Antibody mutations against copper resistance protein C

The target is copper resistance protein C from Pseudomonas: MLLKKALTTAALLGSLLAASSVFAHAHLKSQVPAADSTVSAPTELRLVFSEGVEATFTKVTINGVPAKKLATEGSDKKTLIVTPDAPLTAGEYKVEWHAVSVDTHKSEGAYSFKVGQ

The starting antibody Fv, numbered sequentially along each chain, is: VH: EVQLQESGPSLVKPSQTLSLTCSVTGDSVTSRSWSWIRKFPGNKLEYMGYIKTDGSTNYHPSLKSRISITRDTSKNQYYLQLNSVTTEDTATYYCASSSFKVWGAGTTVTVSS VL: DIVLTQSPATLSVTPGDSVSLSCRASQSIEFFLHWYQQKSHESPRLLIKYADALLSGIPSRFSGSGSGTDFTLSINSVETEDFGMYFCQQVDELPYTFGGGTKLEIK

Folding the sequences together gives this model.
């Protein structure tokens, strides 16, 4: 299977980096709200990574605005809890993340979701 | 508690292959990334490379043609192989977690005829 | 490769003195700098990760500061067990590199 087709399709959906399983770094395995979903206004985002991450040294923005708080959940530190800077209203949101893994490795990615009225 | 211990020869002849073992206790060799670092005479430290949880590797560019880092899950060990050594490879070799929080005691290897 | 320049090469002090050790990077590495202590016949010991985060079990007299290209390790009131070598390491980009070290010795 040619990787070229997968990269082109993933770029259009805004989940290109999350779809690449060949990365040897922490990559985003799942999100709540899920990528490309429409949901009621969440009070937090949950990002699940393939390896533990360092909340203190990881960065997340929502529509370019830095998160109010980042914290890991669980002893494996694979789930990053993201508190938005302000309550989310109806609209589309782009989440950009720059993770530092517990093993010192850097990675990054982006995805989108929508908040309904 | 994670502990690391290097083992291997203390003397290797030029042009031979240097082979070192790092024994891991208190954690699985597949649960995190592991590194090799060496310290030359004169206190110069060099990062040699790592092996990740999925078995992929990254090597220092100056060593890429002669270095190999591998692991054995059943023995809970990972390894350094350095081919075609010269006297310039004389150093103390350390295994470490790639967070750099846990280090082995180091093993001194002399390359000499 | 990113070059780290540590100064001074040797720092001679009396126990109780407060000291600062410098590490300068050849390009910005943001906060991606670690500090190590290495005493004779021991392996390196990570003191500070990511410029200013003190590791668990490291005495509070150690602190780190700086970002970008200029970094400082400070020891407030040096104790006799603090004498030895100190190294900085950048972890911003591969290959990771180390500074040449500062020797902290008793005056």
């Amino acid at each position: 299977m040619l990787l070229k087709k997968a990269l082109t399709t993933a770029a259009l959906l805004g989940s290109l980096l999350a779809a690449s399983s060949v990365f040897a770094h922490a990559h985003l395995k799942s999100q709540v709200p899920a990528a490309d979903s429409t949901v009621s206004a969440p009070t937090e985002l949950r990002l699940v990574f393939s390896e533990g991450v360092e909340a203190t040294f990881t960065k997340v923005t929502i529509n370019g605005v830095p998160a109010k708080k980042l914290a890991t959940e669980g002893s494996d530190k694979k789930t990053l809890i993201v508190t938005p800077d302000a309550p989310l209203t109806a609209g589309e949101y782009k989440v950009e993340w720059h993770a530092v893994s517990v093993d010192t490795h850097k990675s990054e990615g982006a995805y989108s979701f929508k908040v309904g009225q | 508690e994670v502990q690391l211990q290097e083992s291997g020869p203390s003397l290797v002849k030029p042009s031979q292959t240097l082979s070192l073992t790092c024994s891991v206790t208190g954690d699985s060799v597949t649960s995190r990334s592991w590194s090799w670092i060496r310290k030359f005479p004169g206190n110069k430290l060099e990062y040699m490379g790592y092996i990740k949880t999925d078995g992929s590797t990254n090597y220092h560019p100056s060593l890429k043609s002669r270095i190999s880092i591998t692991r054995d899950t059943s023995k809970n060990q990972y390894y350094l192989q350095l081919n075609s050594v010269t006297t310039e490879d004389t150093a103390t070799y350390y295994c470490a977690s790639s967070s750099f929080k846990v280090w082995g005691a180091g093993t001194t290897v002399t390359v000499s005829s | 490769d990113i070059v780290l320049t540590q100064s001074p090469a040797t720092l001679s002090v009396t126990p109780g003195d407060s000291v600062s050790l410098s590490c300068r990077a050849s390009q910005s590495i943001e906060f991606f700098l670690h500090w190590y202590q290495q005493k004779s016949h021991e392996s390196p010991r990570l003191l500070i990760k990511y410029a200013d985060a003190l590791l668990s079990g490291i005495p509070s007299r150690f602190s780190g500061s700086g970002s970008g290209t200029d970094f400082t390790l400070s020891i407030n009131s040096v104790e006799t067990e603090d004498f030895g070598m100190y190294f900085c390491q950048q972890v911003d980009e591969l290959p990771y590199t180390f500074g040449g070290g500062t020797k902290l010795e008793i005056k």

All structures and binding effects here are computed predictions, not measurements.

Problem: Heavy Ser98, in CDR-H3, hydrogen-bonds through its backbone to target Thr104. Predict the effect of Ser98Glu on complex formation.

Solution: Complex formation is predicted to be favoured. Glutamate keeps the backbone bond, packs against target Asp103 and His105, and hydrogen-bonds to that histidine. Heavy Ser33 also gains a hydrogen bond to target Asp103. The longer reach of a hydrogen-bond acceptor probably explains the gain. This variant becomes the parent sequence.

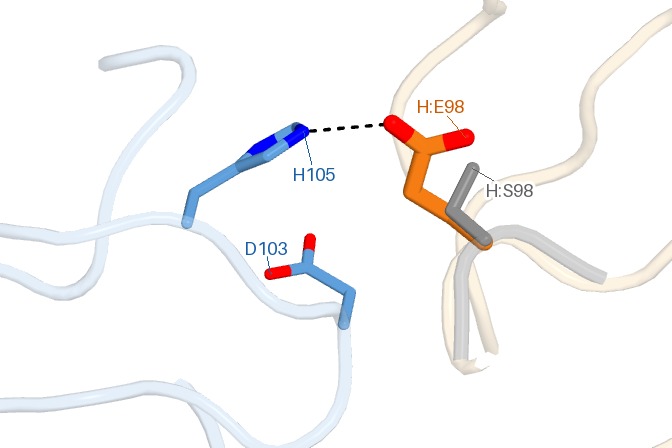
Heavy Ser98Glu, with the old side chain in gray, the new one in orange, and target Asp103 and His105 in blue. These views use one predicted model apiece and draw its polar contacts as dashes; the text follows the consensus of the predictions, so the two can differ.

Problem: Heavy Glu98 now touches target Asp103, Thr104 and His105. Would Glu98Ala be a gain or a loss for binding?

Solution: A large predicted loss. Alanine retains only the packing against target Asp103, and light Val91 loses target Thr104. Light Tyr96 picks up contacts with target Thr104 and His105, which apparently cannot replace those of the glutamate.

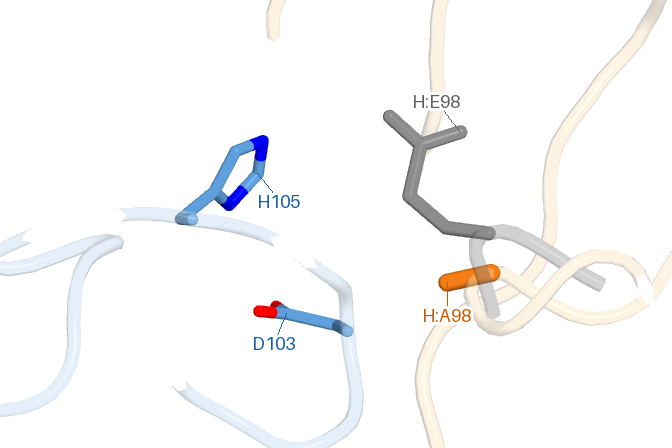
Heavy Glu98Ala beside target Asp103 and His105.

Problem: Light Tyr50, in CDR-L2, rests against target Phe57 and Val100. What is the expected effect of Tyr50Gly?

Solution: It is expected to diminish binding greatly. The variant cannot be placed reliably on the target, so its contacts are unknown. Removing the ring plausibly leaves these two hydrophobic residues uncovered.

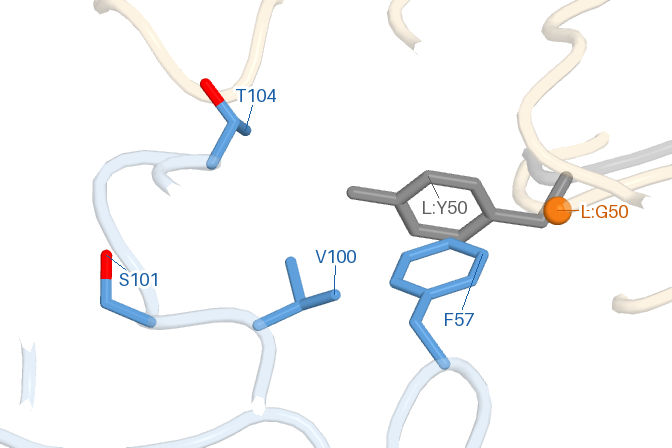
Light Tyr50Gly with target Phe57, Val100, Ser101 and Thr104.

Problem: Heavy Lys52, in CDR-H2, forms salt bridges with target Glu51 and Asp103, and touches target Ala24, hydrogen-bonding to its backbone. How should Lys52His rank against the parent sequence?

Solution: Above it in predicted binding. Histidine keeps the contacts with target Ala24 and trades the salt bridges for a hydrogen bond to target Glu51. The contacts alone do not explain the gain, though a less flexible side chain may cost less to hold in place. The mutation is carried forward.

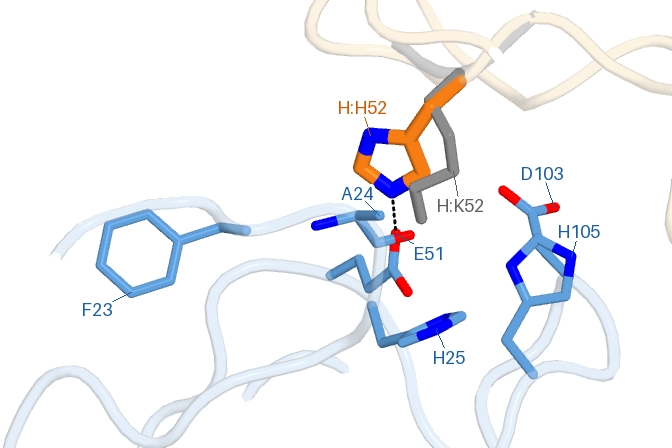
Heavy Lys52His among target Ala24, His25, Glu51, Asp103 and His105.

Problem: Heavy Phe100, in CDR-H3, lies against target Thr104. Does Phe100Glu improve binding, or is it a liability?

Solution: It is predicted to be a severe liability. Glutamate finds no lasting contact. Although light Tyr96 gains hydrogen bonds, heavy Ser33 and Glu98 lose their backbone bonds to the target, and the latter stops packing against target His105. Losing the ring probably unsettles its neighbours.

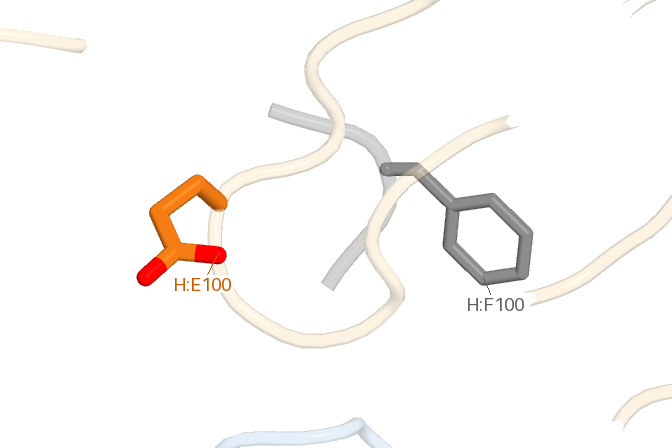
Heavy Phe100Glu, with the old binder laid onto the new pose.

Problem: Light Lys49, a framework residue, forms a salt bridge with target Glu54. If Lys49Arg were the only difference from the parent sequence, would binding remain the same?

Solution: No, it is predicted to increase. Arginine makes the same salt bridge, so no new partner accounts for the result. Its broad guanidinium group may meet the carboxylate at a better angle. The mutation joins the parent sequence.

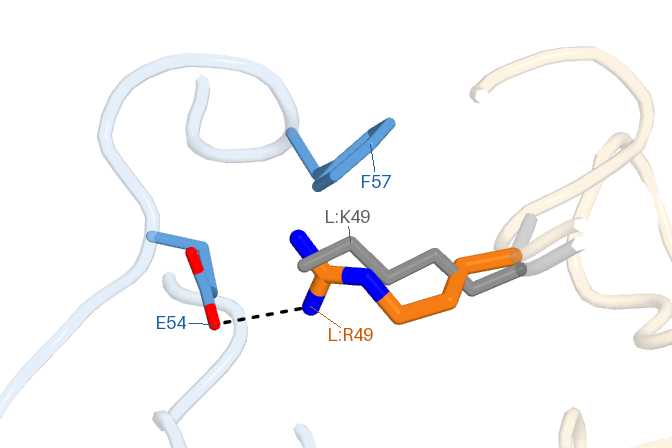
Light Lys49Arg with target Glu54 and Phe57.

Problem: Heavy Ser56, in CDR-H2, has no persistent contact with the target. Predict the effect of Ser56Gly on complex formation.

Solution: Complex formation is predicted to be essentially unaffected. Glycine does not engage the target either, suggesting that the hydroxyl contributes little. The parent sequence keeps serine.

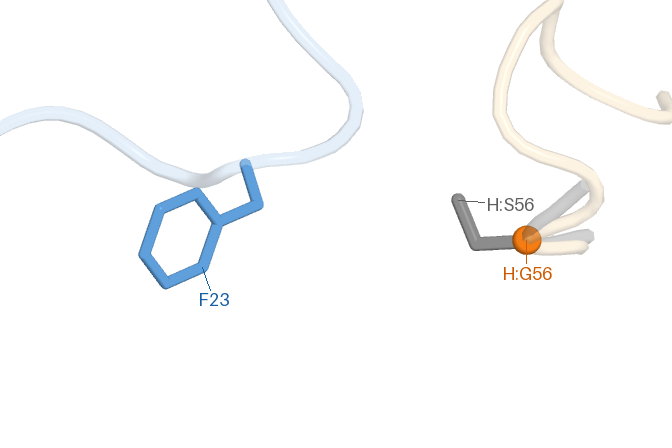
Heavy Ser56Gly with target Phe23.

Problem: Heavy Glu98 packs against target Asp103 and His105 and hydrogen-bonds to target Thr104 and His105. Would Glu98Met be a gain or a loss?

Solution: A predicted loss. Methionine preserves the contacts with target Asp103 and Thr104, but both it and light Tyr96 lose touch with target His105. Length alone seems insufficient without the carboxylate.

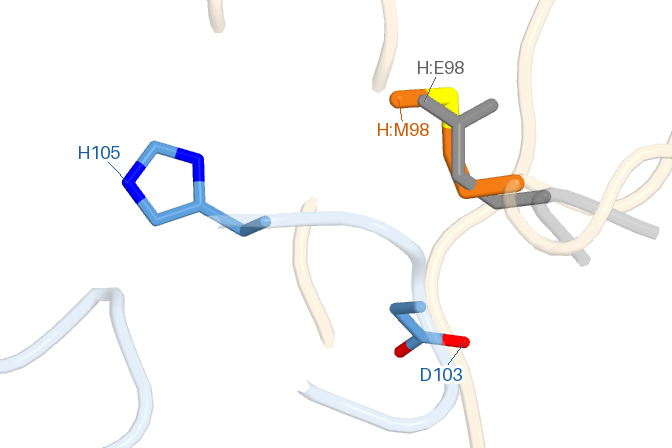
Heavy Glu98Met beside target Asp103 and His105.

Problem: Heavy Asp54, in CDR-H2, only grazes target Phe23 and Ala24. What is the expected effect of Asp54Glu?

Solution: It is expected to have no appreciable effect on binding. Glutamate brushes target Phe23 alone, and the same charge on a longer arm apparently finds nothing useful. The mutation is not kept.

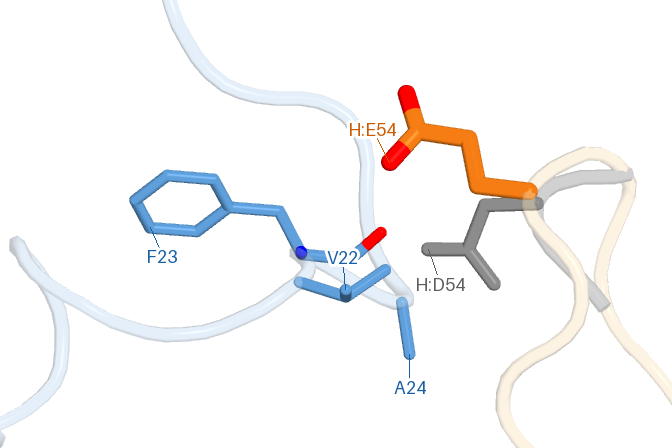
Heavy Asp54Glu with target Val22, Phe23 and Ala24.

Problem: Heavy Phe100 sets its ring against target Thr104. How should Phe100Ser rank against the parent sequence?

Solution: Far below it in predicted binding. Serine makes no stable contact, and light Tyr96 also stops packing against target Thr104. Since serine is uncharged, missing bulk is a likelier common cause than charge for this loss and the one with glutamate.

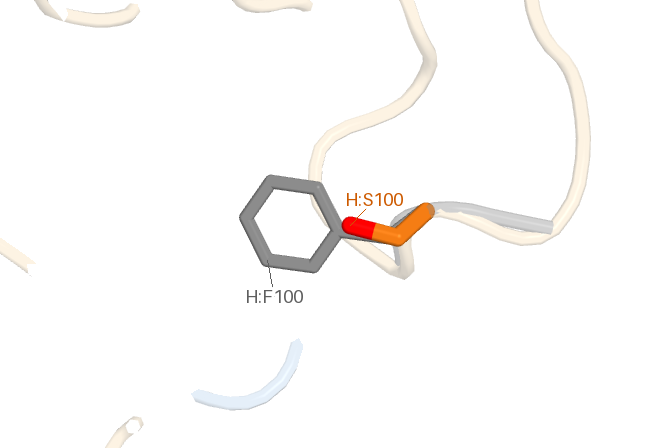
Heavy Phe100Ser, with the old binder superimposed on the new pose.

Problem: Light Tyr50 covers target Phe57 and Val100. Does Tyr50Pro improve binding, or is it a liability?

Solution: It is a major liability in the prediction. Proline touches target Phe57 but not Val100, and light Ala53 loses target Phe57. New contacts join light Phe32 to target Phe57, light Arg49 to the backbone of target Val102, and light Ala51 to target Glu54. They apparently cannot substitute for an aromatic ring spanning the patch, which glycine also lacks.

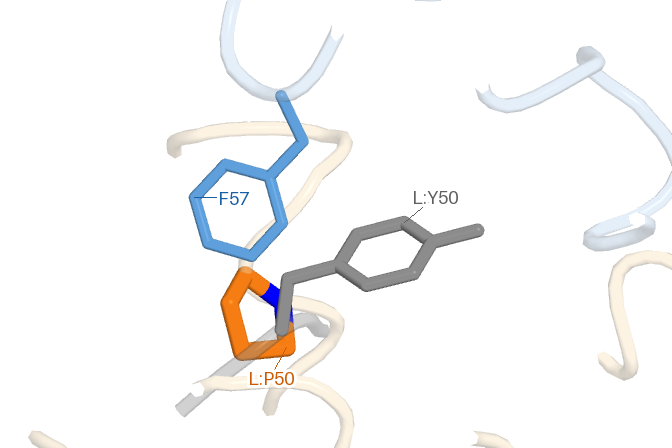
Light Tyr50Pro with target Phe57, the old binder laid onto the new pose.

Problem: Heavy Tyr50, in CDR-H2, packs against target His105. If Tyr50Leu were the only change, would binding remain the same?

Solution: No, it is predicted to decrease. Leucine scarcely reaches the histidine, which probably fits better against a flat ring than a shorter, branched side chain.

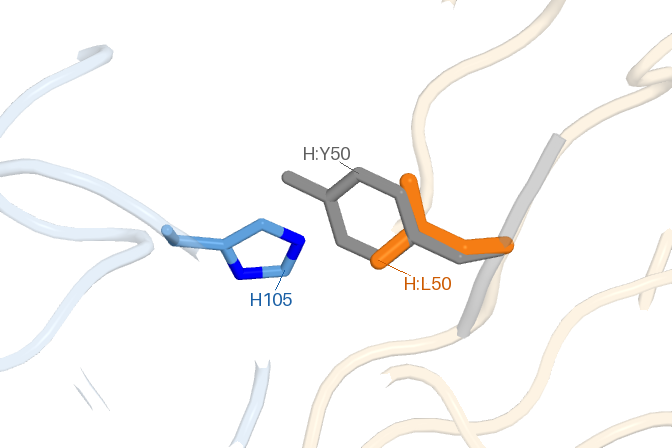
Heavy Tyr50Leu with target His105, the old binder laid onto the new pose.

Problem: Heavy Ser56 has no regular partner on the target. Predict the effect of Ser56Ile on complex formation.

Solution: It is predicted to stay about the same. Isoleucine, like glycine, forms no lasting contact, so this position probably lies outside the working interface. Serine stays.

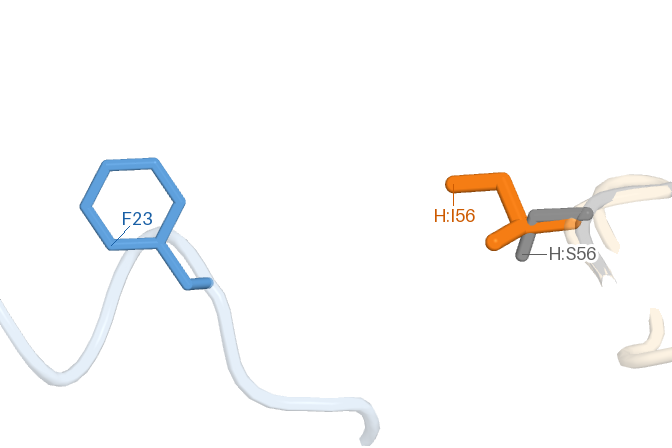
Heavy Ser56Ile with target Phe23.

Problem: Light Tyr96, in CDR-L3, leans on target Thr104 and His105. Would Tyr96Ser be a gain or a loss?

Solution: A loss in computed binding. Serine holds neither residue, presumably because it is too short. Light Tyr50 gains a contact with target Thr104, but this does not appear to compensate.

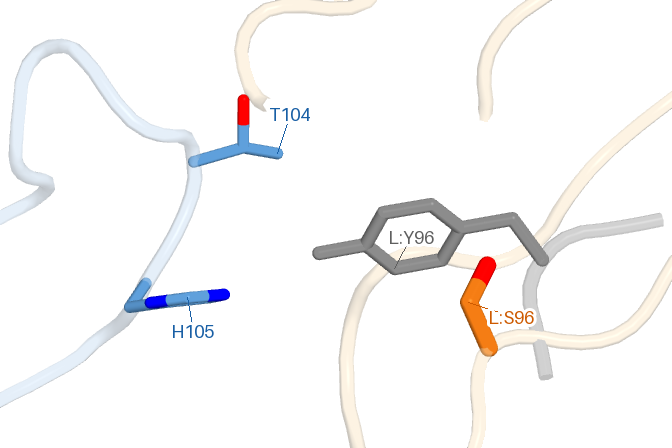
Light Tyr96Ser beside target Thr104 and His105.

Problem: Heavy Phe100 contacts target Thr104. What is the expected effect of Phe100Ala?

Solution: It is expected to diminish binding sharply. Alanine has no consistent contact, heavy Glu98 loses its hydrogen bonds to target Thr104 and His105, and light Ala53 leaves target Phe57. Light Tyr96 does gain a hydrogen bond to target Thr104. Nonpolar character without size seems inadequate here.

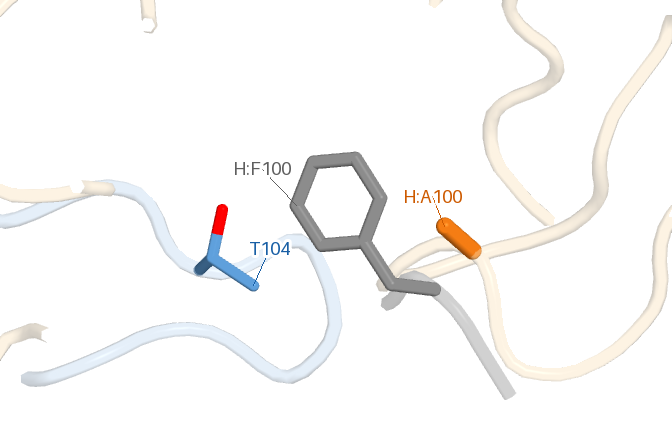
Heavy Phe100Ala with target Thr104.

Problem: Heavy Phe100Gln replaces the ring beside target Thr104 with a long, neutral, polar side chain. How should this variant rank against the parent sequence?

Solution: Far below it in predicted binding. Glutamine does not settle against the target, and heavy Glu98 loses its backbone bond to target Thr104. All the replacements tried suggest that the bulky ring both packs and supports neighbouring contacts.

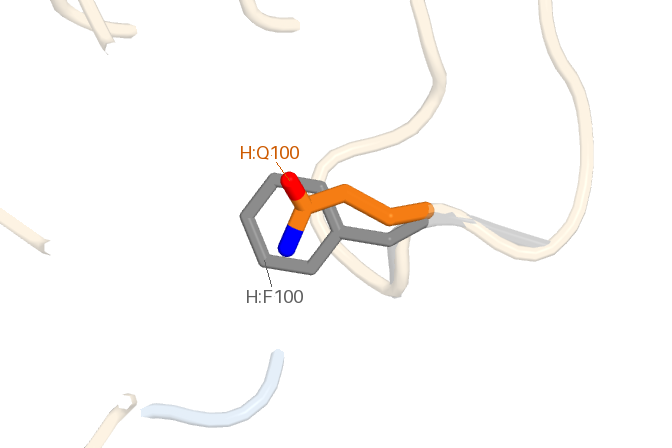
Heavy Phe100Gln, with the old binder superimposed on the new pose.

The best design overall combines heavy Lys52His/Ser98Glu with light Lys49Arg. It is predicted to bind far better than the starting antibody, and its interface is modelled with confidence. Its sequence is: VH: EVQLQESGPSLVKPSQTLSLTCSVTGDSVTSRSWSWIRKFPGNKLEYMGYIHTDGSTNYHPSLKSRISITRDTSKNQYYLQLNSVTTEDTATYYCASESFKVWGAGTTVTVSS VL: DIVLTQSPATLSVTPGDSVSLSCRASQSIEFFLHWYQQKSHESPRLLIRYADALLSGIPSRFSGSGSGTDFTLSINSVETEDFGMYFCQQVDELPYTFGGGTKLEIK

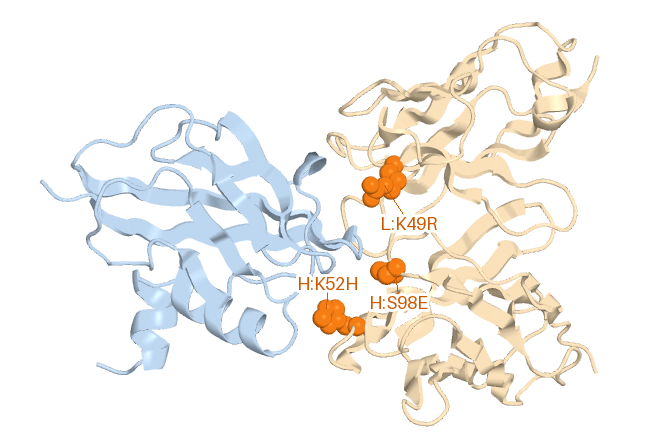
The final complex, with the target in pale blue, the binder in pale orange and the mutated side chains as orange spheres.

The predictions favour a binder that surrounds target Asp103, Thr104 and His105. Glutamate does best among the residues tried at heavy position 98, where it touches this whole stretch, while heavy Ser33 hydrogen-bonds to target Asp103. The aromatic rings of heavy Tyr50, heavy Phe100 and light Tyr96 supply packing around target Thr104 and His105.

Elsewhere, the predictions favour light Tyr50 across target Phe57 and Val100, arginine over lysine at light position 49 opposite target Glu54, and histidine over lysine at heavy position 52 beside target Glu51. Light Asp92 forms a salt bridge with target Lys106, though no variant tests its importance. The mutations tried at heavy positions 54 and 56 make little difference. To preserve predicted binding, avoid removing the carboxylate of heavy Glu98 or replacing the tested rings with smaller, nonaromatic side chains, above all at heavy Phe100 and light Tyr50.